# Reading a nanobody interface on a helix-turn-helix regulator

A phenylalanine flanked by prolines on a helical stretch marked the centre of this binding site. The target was a helix-turn-helix transcriptional regulator from Pseudomonadota, possibly one domain of the full protein, and the binder was a 113-residue nanobody. All structures and outcomes here were computed, with each mutation judged from a modelled interface rather than an experiment.

Target sequence: MHLSTSQTRALRDVMRLMADATDADALREQLALPMLDLMGADTYVSFVWNGTQQRFERVKSINISQDNLRAWDEHYRFVDPLTFPMMERRRPTVATQILRQPELMRTEFFNDFLQRDRMYWGVNVYAYAGDECVGDLRIWRQHHRGNFDSNEIEVLRMVEPALAAALARLRWQSHLAPPPAEDERAEDLLQRHARLSQREAEVAWLVACGCPDKLIAQRLSVGHPTVRFHLANAFRKFQTDNRAQLAARVQSVLDAHRRESGAAVRVQQPH

Starting nanobody: QVQLQESGGGLVQPGGSLRLSCAASGTSSIIPNMGWYRQAPGKERELVASITIGGVPVYAESVEGRFTISRDNVKNTLYLQMNSLKPEDTAMYYCRDMPRGSWGQGTQVTVSS

In silico complex, binder last:
């Protein structure tokens, strides 16, 4: 591996930022420019994965528009063929290791999202503490810069363990929490806590997520009257009069469980 | 916990076809990305194919053009159509909820003459 003088300085700056960091979100923001310098790249995006809600959140970015980030969150994340195959590799991954560039260029994801902000070549790092993804770096180049090579992957392999360690420490410090217990589905908790049937728990959870009855019926493969039947039963068992009250009671149960066990029970987003 | 149940494996001759299914239960949330993996004896599990909610697939080079991944979001079921099977496709095949990292029990595919 050979680093230029400027790359060596950028790497040193990145490592110092991680060593000195006192806040995870601030670190991910401060890493942006040094990481772009280190990688000879144009676009930086960093998210935190919320495993309970199954969403990426708390974005930090350079050279991608807020409109395009919103479009990703609302639509393109569902047709993103790269993120989860890259994420599961547990090592720095160039996008062309997942899809050849011509194949990627034929997708809606490339043409309507990536190209809008000139994201042509990409490499992602998903930092893990155990089985938990604690943050990511998504670093993209315009076409003229050429793809990332093995030297740049080696650089990221040097950075990735330090990033994971830093983000893991900062997450624990901010929460003052015991080690997390195994995650539990919200529906299973609701079924035990409020003596809901399985269907009643599924309906109550989807209501708390904001799902309309039509979508609930579709997801559970039942008719609208069946959804309303289970919802009425959930209202009775929670002693609530409407959907807003039910949603609040469901959240109260989840919050109480979180306080009692110290385990995260994530609210999952409907789509 | 998400529970995944694979089915459809079996013994076939080279050039034959099989269709694998994976039923997901224990969740009403949409799984953003699901995948098929395989593991031959003495080897690591490898990604065979993955698919997004919107139906965008990714294939391993070794199976591209022969295998087709699909999903039914209403039934919460993942499929793998396997055509032109080769002896090197012999493996235990696993379904995965990729974001959560959950695995099924697996279904055996054996390709031999």

Numbering runs sequentially along each chain, without an antibody scheme. That phenylalanine, the target's Phe84, was initially contacted by the binder's Asn33, Met98 and Pro99. The binder's CDR2 loop lay across target residues Phe78, Val79 and Pro81 and reached Ile98, Leu99 and Thr107. Each mutant was built on the best design so far and compared with it.

## The CDR1 and CDR2 loops

Ser28Thr, in CDR1, reduced predicted binding. Neither serine nor the branched threonine made lasting contact with the target, so the contacts did not explain the loss.

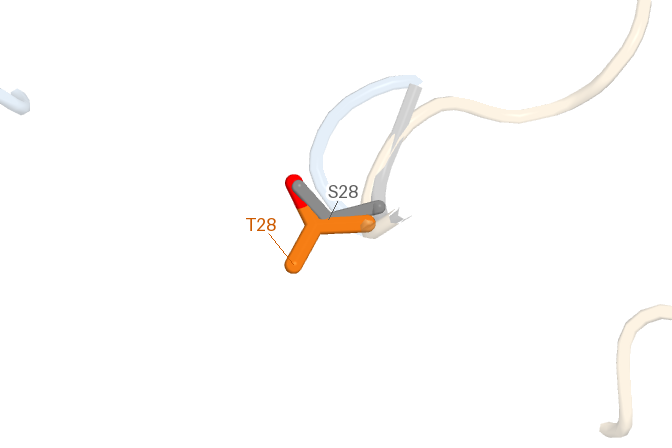
Ser28Thr, with the old binder laid onto the new pose and no target residue near enough to draw; close-ups show the old side chain in gray, the new in orange and target residues in blue. Dashes in these pictures mark polar contacts in a single prediction; the text follows the consensus of the predictions, so the two can differ.

Thr52Phe, in CDR2, had a strongly negative predicted effect. The threonine had rested against the target's Val79 and Pro81, whereas the mutant could not be placed reliably. An aromatic ring was probably too large for that space.

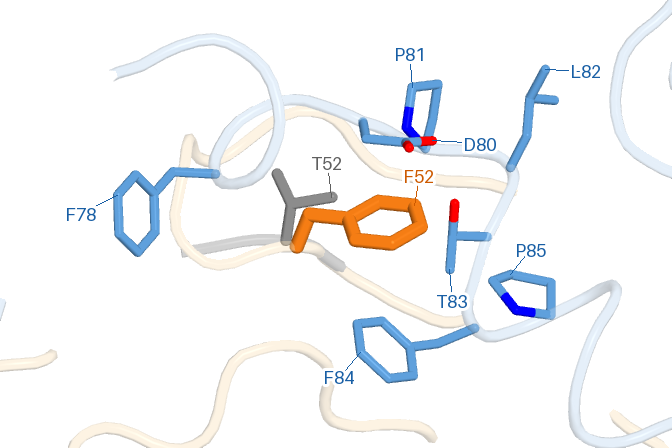
Thr52Phe laid onto the earlier pose, near target residues Phe78, Pro81 and Phe84.

Ser29Val, in CDR1, scored below the starting design. The serine had no persistent partner, and valine only grazed the target's Gln54, Glu187, Leu206 and Arg219. The binder shifted and its Arg96 gained packing against the target's Glu88, but the new arrangement was apparently less favorable overall.

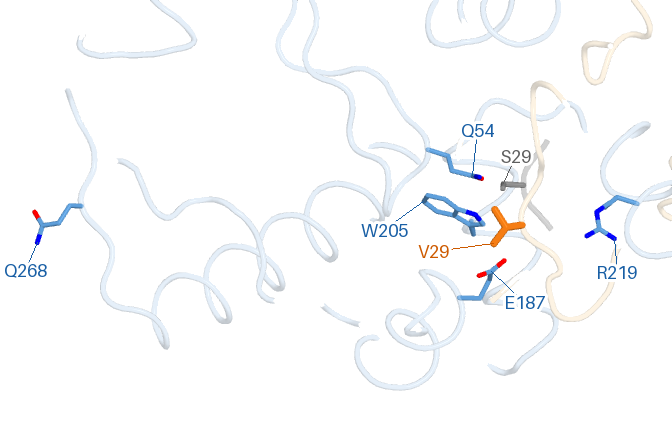
Ser29Val, with target residues Gln54, Glu187, Trp205 and Arg219.

Ile30Met, also in CDR1, improved predicted binding and was carried forward. Neither residue touched the target consistently. Replacing a branched side chain with a flexible one may have affected the loop, but no contact accounted for the gain.

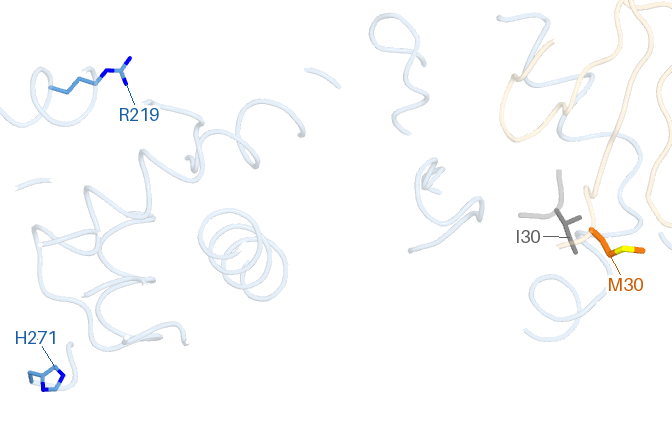
Ile30Met, with target residues Arg219 and His271.

## The patch around the target's Val79 and Pro81

Gly54Asp, in CDR2, scored above the best design so far and was kept. Glycine had only brushed the target's Phe78 and Val79, while aspartate packed against Val79, despite lying near the like-charged Glu108. The binder's Asn33 gained a hydrogen bond to the target's Asp80 backbone, and its Leu47 met the target's Pro85. CDR3 lost contact with the target's Trp49 and a backbone hydrogen bond to its Gln54. Better seating on the central patch seemed to outweigh those losses.

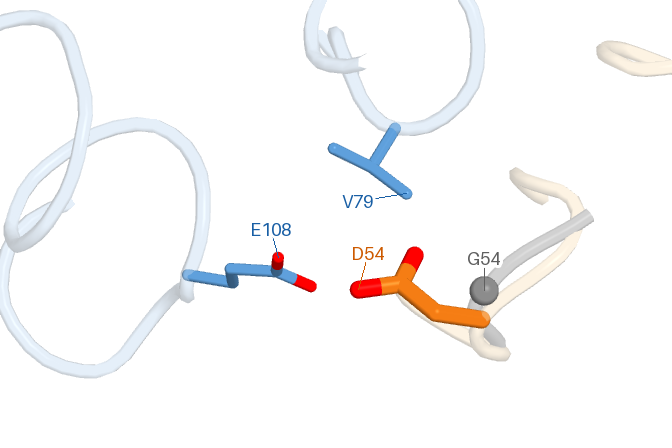
Gly54Asp, with target residues Val79 and Glu108.

Asp54Glu sharply reduced predicted binding. The longer side chain kept the charge near the target's Glu108 but no longer packed on Val79. The binder's Asn33, Thr52 and Ile53 also lost their packing on the target's Phe84, Val79 and Phe78, respectively. One extra methylene apparently unsettled the whole patch.

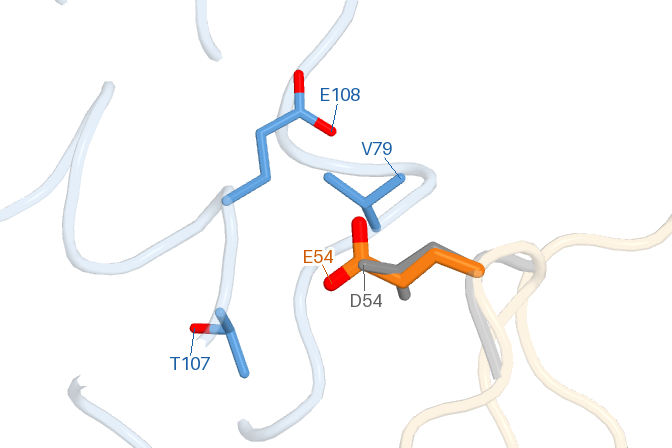
Asp54Glu, with the old binder laid onto the new pose, beside target residues Val79, Thr107 and Glu108.

Val58Ser, further along CDR2, was expected to hurt considerably. Valine had leaned on the target's Ile98 and Leu99, but serine came only loosely against Pro85 and Ile98. A small polar group presumably covered these hydrophobic residues poorly, and a new contact between the binder's Leu47 and the target's Glu88 did not compensate.

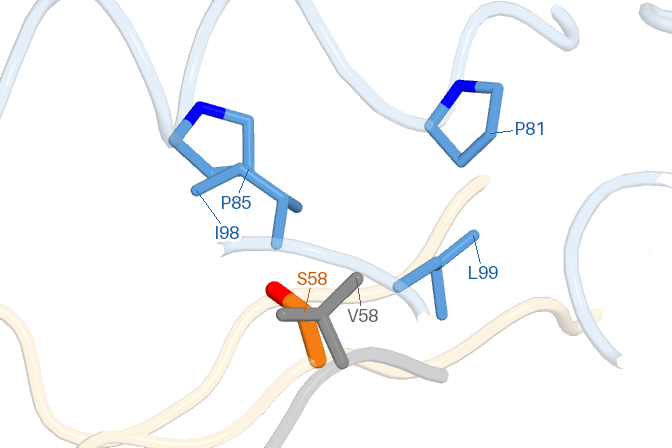
Val58Ser, with target residues Pro81, Pro85, Ile98 and Leu99.

Ser50Tyr, at the base of CDR2, left predicted binding essentially unchanged and was not adopted. Serine had scarcely reached the target's Pro85. Tyrosine packed on Pro81, Phe84 and Pro85 and hydrogen-bonded to the Asp80 backbone, while the binder's Pro99 regained the target's Trp49. However, the binder's Asn33 lost its own bond to Asp80, and its Arg96 lost a salt bridge to the target's Glu88. The gains and losses appeared to cancel.

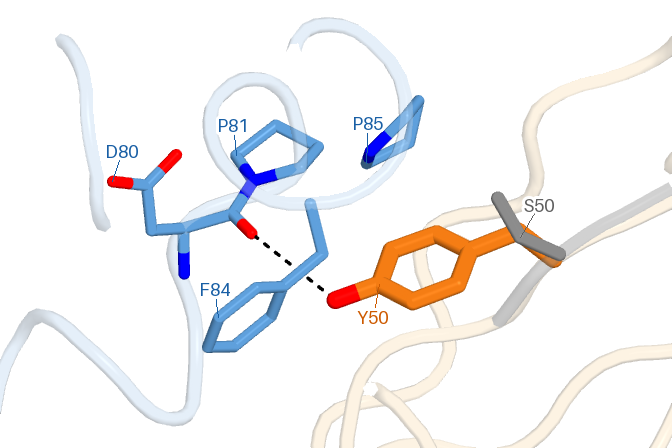
Ser50Tyr, with target residues Asp80, Pro81, Phe84 and Pro85.

Asp54Ser scored far below the best design so far. Serine removed the like charge near the target's Glu108 but kept only a faint contact with Val79. The binder's Arg100 recovered its backbone hydrogen bond to the target's Gln54, to no net benefit. Fit against Val79 therefore seemed to matter more than relieving the repulsion.

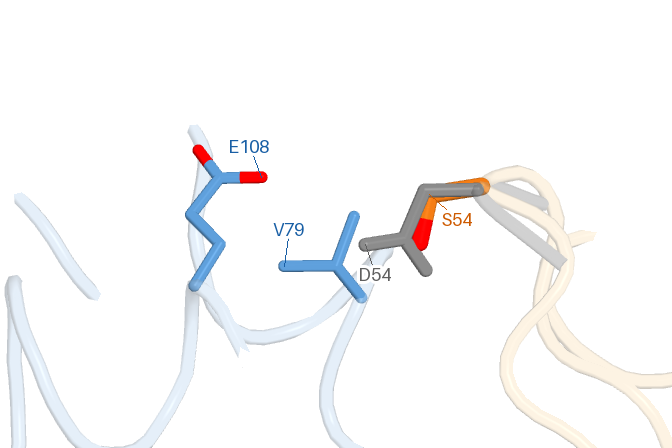
Asp54Ser, with target residues Val79 and Glu108.

## Around the target's Phe84 and Pro85

For Met98Val, in CDR3, the predicted effect was strongly negative. Both residues packed against the target's Phe84, but with valine the binder's Asn33 lost its hydrogen bond to the target's Asp80 backbone. The shorter, branched side chain may have changed how the loops sat around the ring.

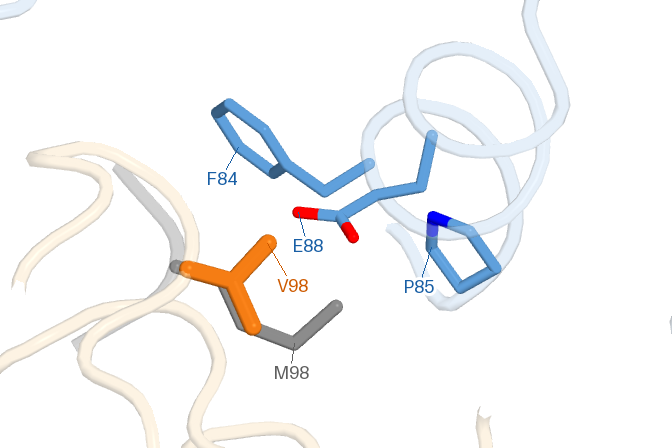
Met98Val, with target residues Phe84, Pro85 and Glu88.

Ser50Lys greatly reduced predicted binding. Where serine had lightly met the target's Pro85, lysine yielded no dependable model of the complex. Since tyrosine had been tolerated, size alone was an unlikely cause. Burying a positive charge against nonpolar residues was more plausible.

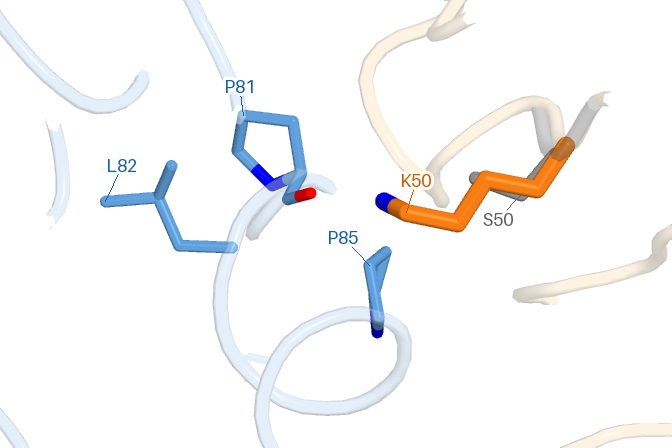
Ser50Lys laid onto the earlier pose, near target residues Pro81, Leu82 and Pro85.

## Along the CDR2 face

Val58Ala scored below the best design so far. Valine's packing on the target's Ile98 and Leu99 dwindled to a light touch. The penalty was smaller than with serine, suggesting that both nonpolar character and reach counted here.

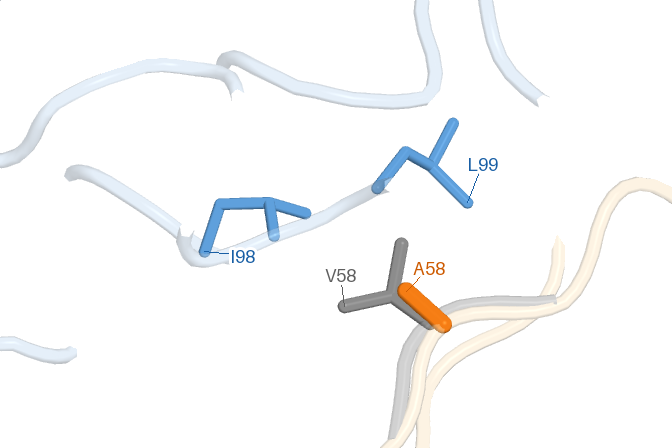
Val58Ala, with the old binder laid onto the new pose, beside target residues Ile98 and Leu99.

Thr52Pro was expected to hurt substantially. Proline kept the contact with the target's Val79 but traded Pro81 for Asp80. The binder's Asp54 gained a backbone hydrogen bond to the target's Phe78 while leaving Val79. Binder residues Arg96 and Pro99 gained packing, but Tyr37 and Leu47 lost theirs on the target's Glu88 and Pro85. Proline's constrained backbone probably reshaped the loop and disturbed the wider fit.

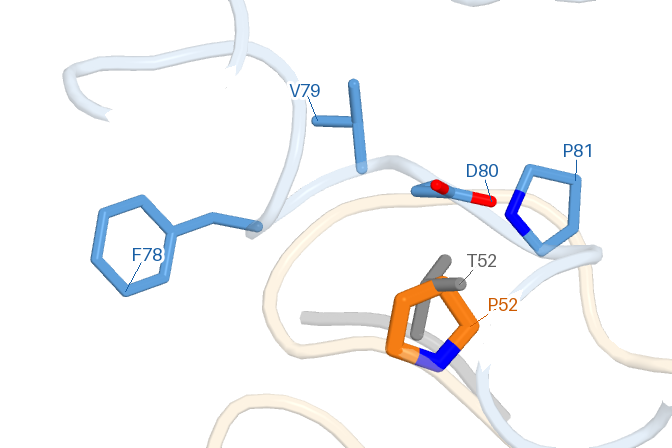
Thr52Pro, with target residues Phe78, Val79, Asp80 and Pro81.

Asp54Tyr had a large negative predicted effect. Aspartate's fit against the target's Val79 gave way to a complex with no trustworthy placement. Taken with glycine, serine and glutamate, this suggested a narrow size preference, with enough side chain to meet Val79 and little more.

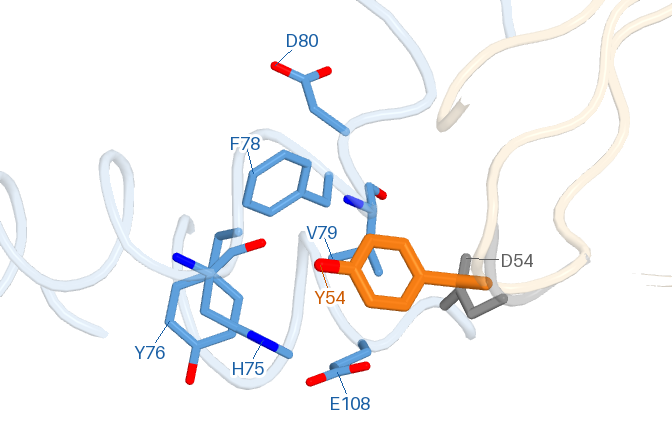
Asp54Tyr laid onto the earlier pose, near target residues Phe78, Val79 and Glu108.

With Val58Asp, predicted binding was severely reduced. Valine had covered the target's Ile98 and Leu99, while the aspartate mutant found no convincing position. A carboxylate would likely give up its surrounding water there without finding a polar partner.

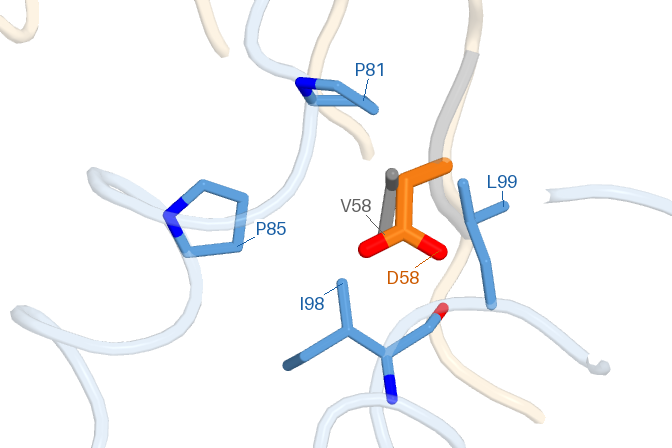
Val58Asp laid onto the earlier pose, near target residues Pro81, Pro85, Ile98 and Leu99.

## Where CDR1 met the target's Phe84

Asn33His improved predicted binding and was kept. Asparagine had hydrogen-bonded to the target's Asp80 backbone and packed on Phe84. Histidine gave up that bond but lay against Pro81, Phe84 and Pro85. The binder's Arg100 regained its backbone hydrogen bond to the target's Gln54, while its Ile53 left the target's Phe78. A flat ring probably suited this cluster of rings. Tyrosine at binder position 50 had reached the same cluster, but at the cost of the Arg96 salt bridge, which survived here.

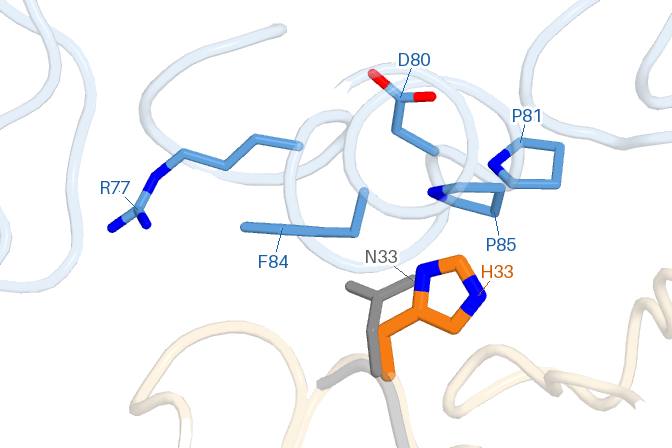
Asn33His, with target residues Asp80, Pro81, Phe84 and Pro85.

## What the target wanted from a binder

The best design overall carried Ile30Met/Gly54Asp/Asn33His. It scored far above the starting nanobody, and its interface was predicted with confidence.

Final nanobody: QVQLQESGGGLVQPGGSLRLSCAASGTSSMIPHMGWYRQAPGKERELVASITIDGVPVYAESVEGRFTISRDNVKNTLYLQMNSLKPEDTAMYYCRDMPRGSWGQGTQVTVSS

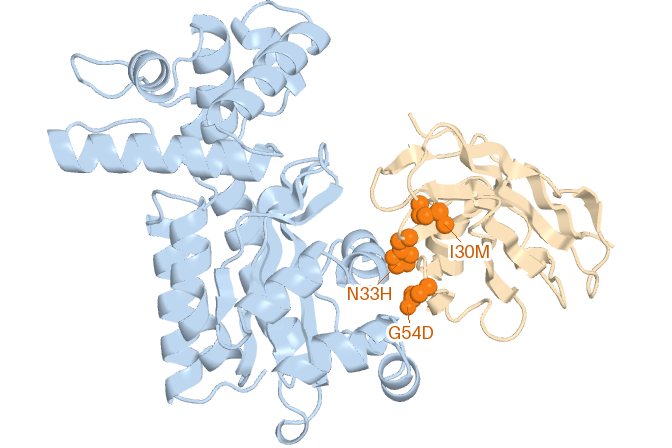
The final complex, with the target in pale blue, the binder in pale orange and the changed side chains as orange spheres.

The predictions favored close coverage of the target's Pro81, Phe84 and Pro85, with a histidine ring at binder position 33 and a flexible methionine at 98. In CDR2, they favored a compact threonine at 52 and a short aspartate at 54 against the target's Val79, plus a hydrophobic valine at 58 against its Ile98 and Leu99. Methionine at binder position 30 was preferred for reasons the contacts did not reveal.

Polar contacts framed this patch, although their binder residues were never mutated. The binder's Tyr37 and Arg96 engaged the target's Glu88, its Glu64 paired with the target's Arg100, and its own Arg100 bonded to the target's Gln54.

Within the binder, the predictions argued against phenylalanine or proline at 52, smaller or longer side chains at 54, small or polar ones at 58, and lysine at 50. They also disfavored threonine at 28 and valine at 29 or 98. Above all, they favored side chains that fitted the central patch while preserving the contacts around it.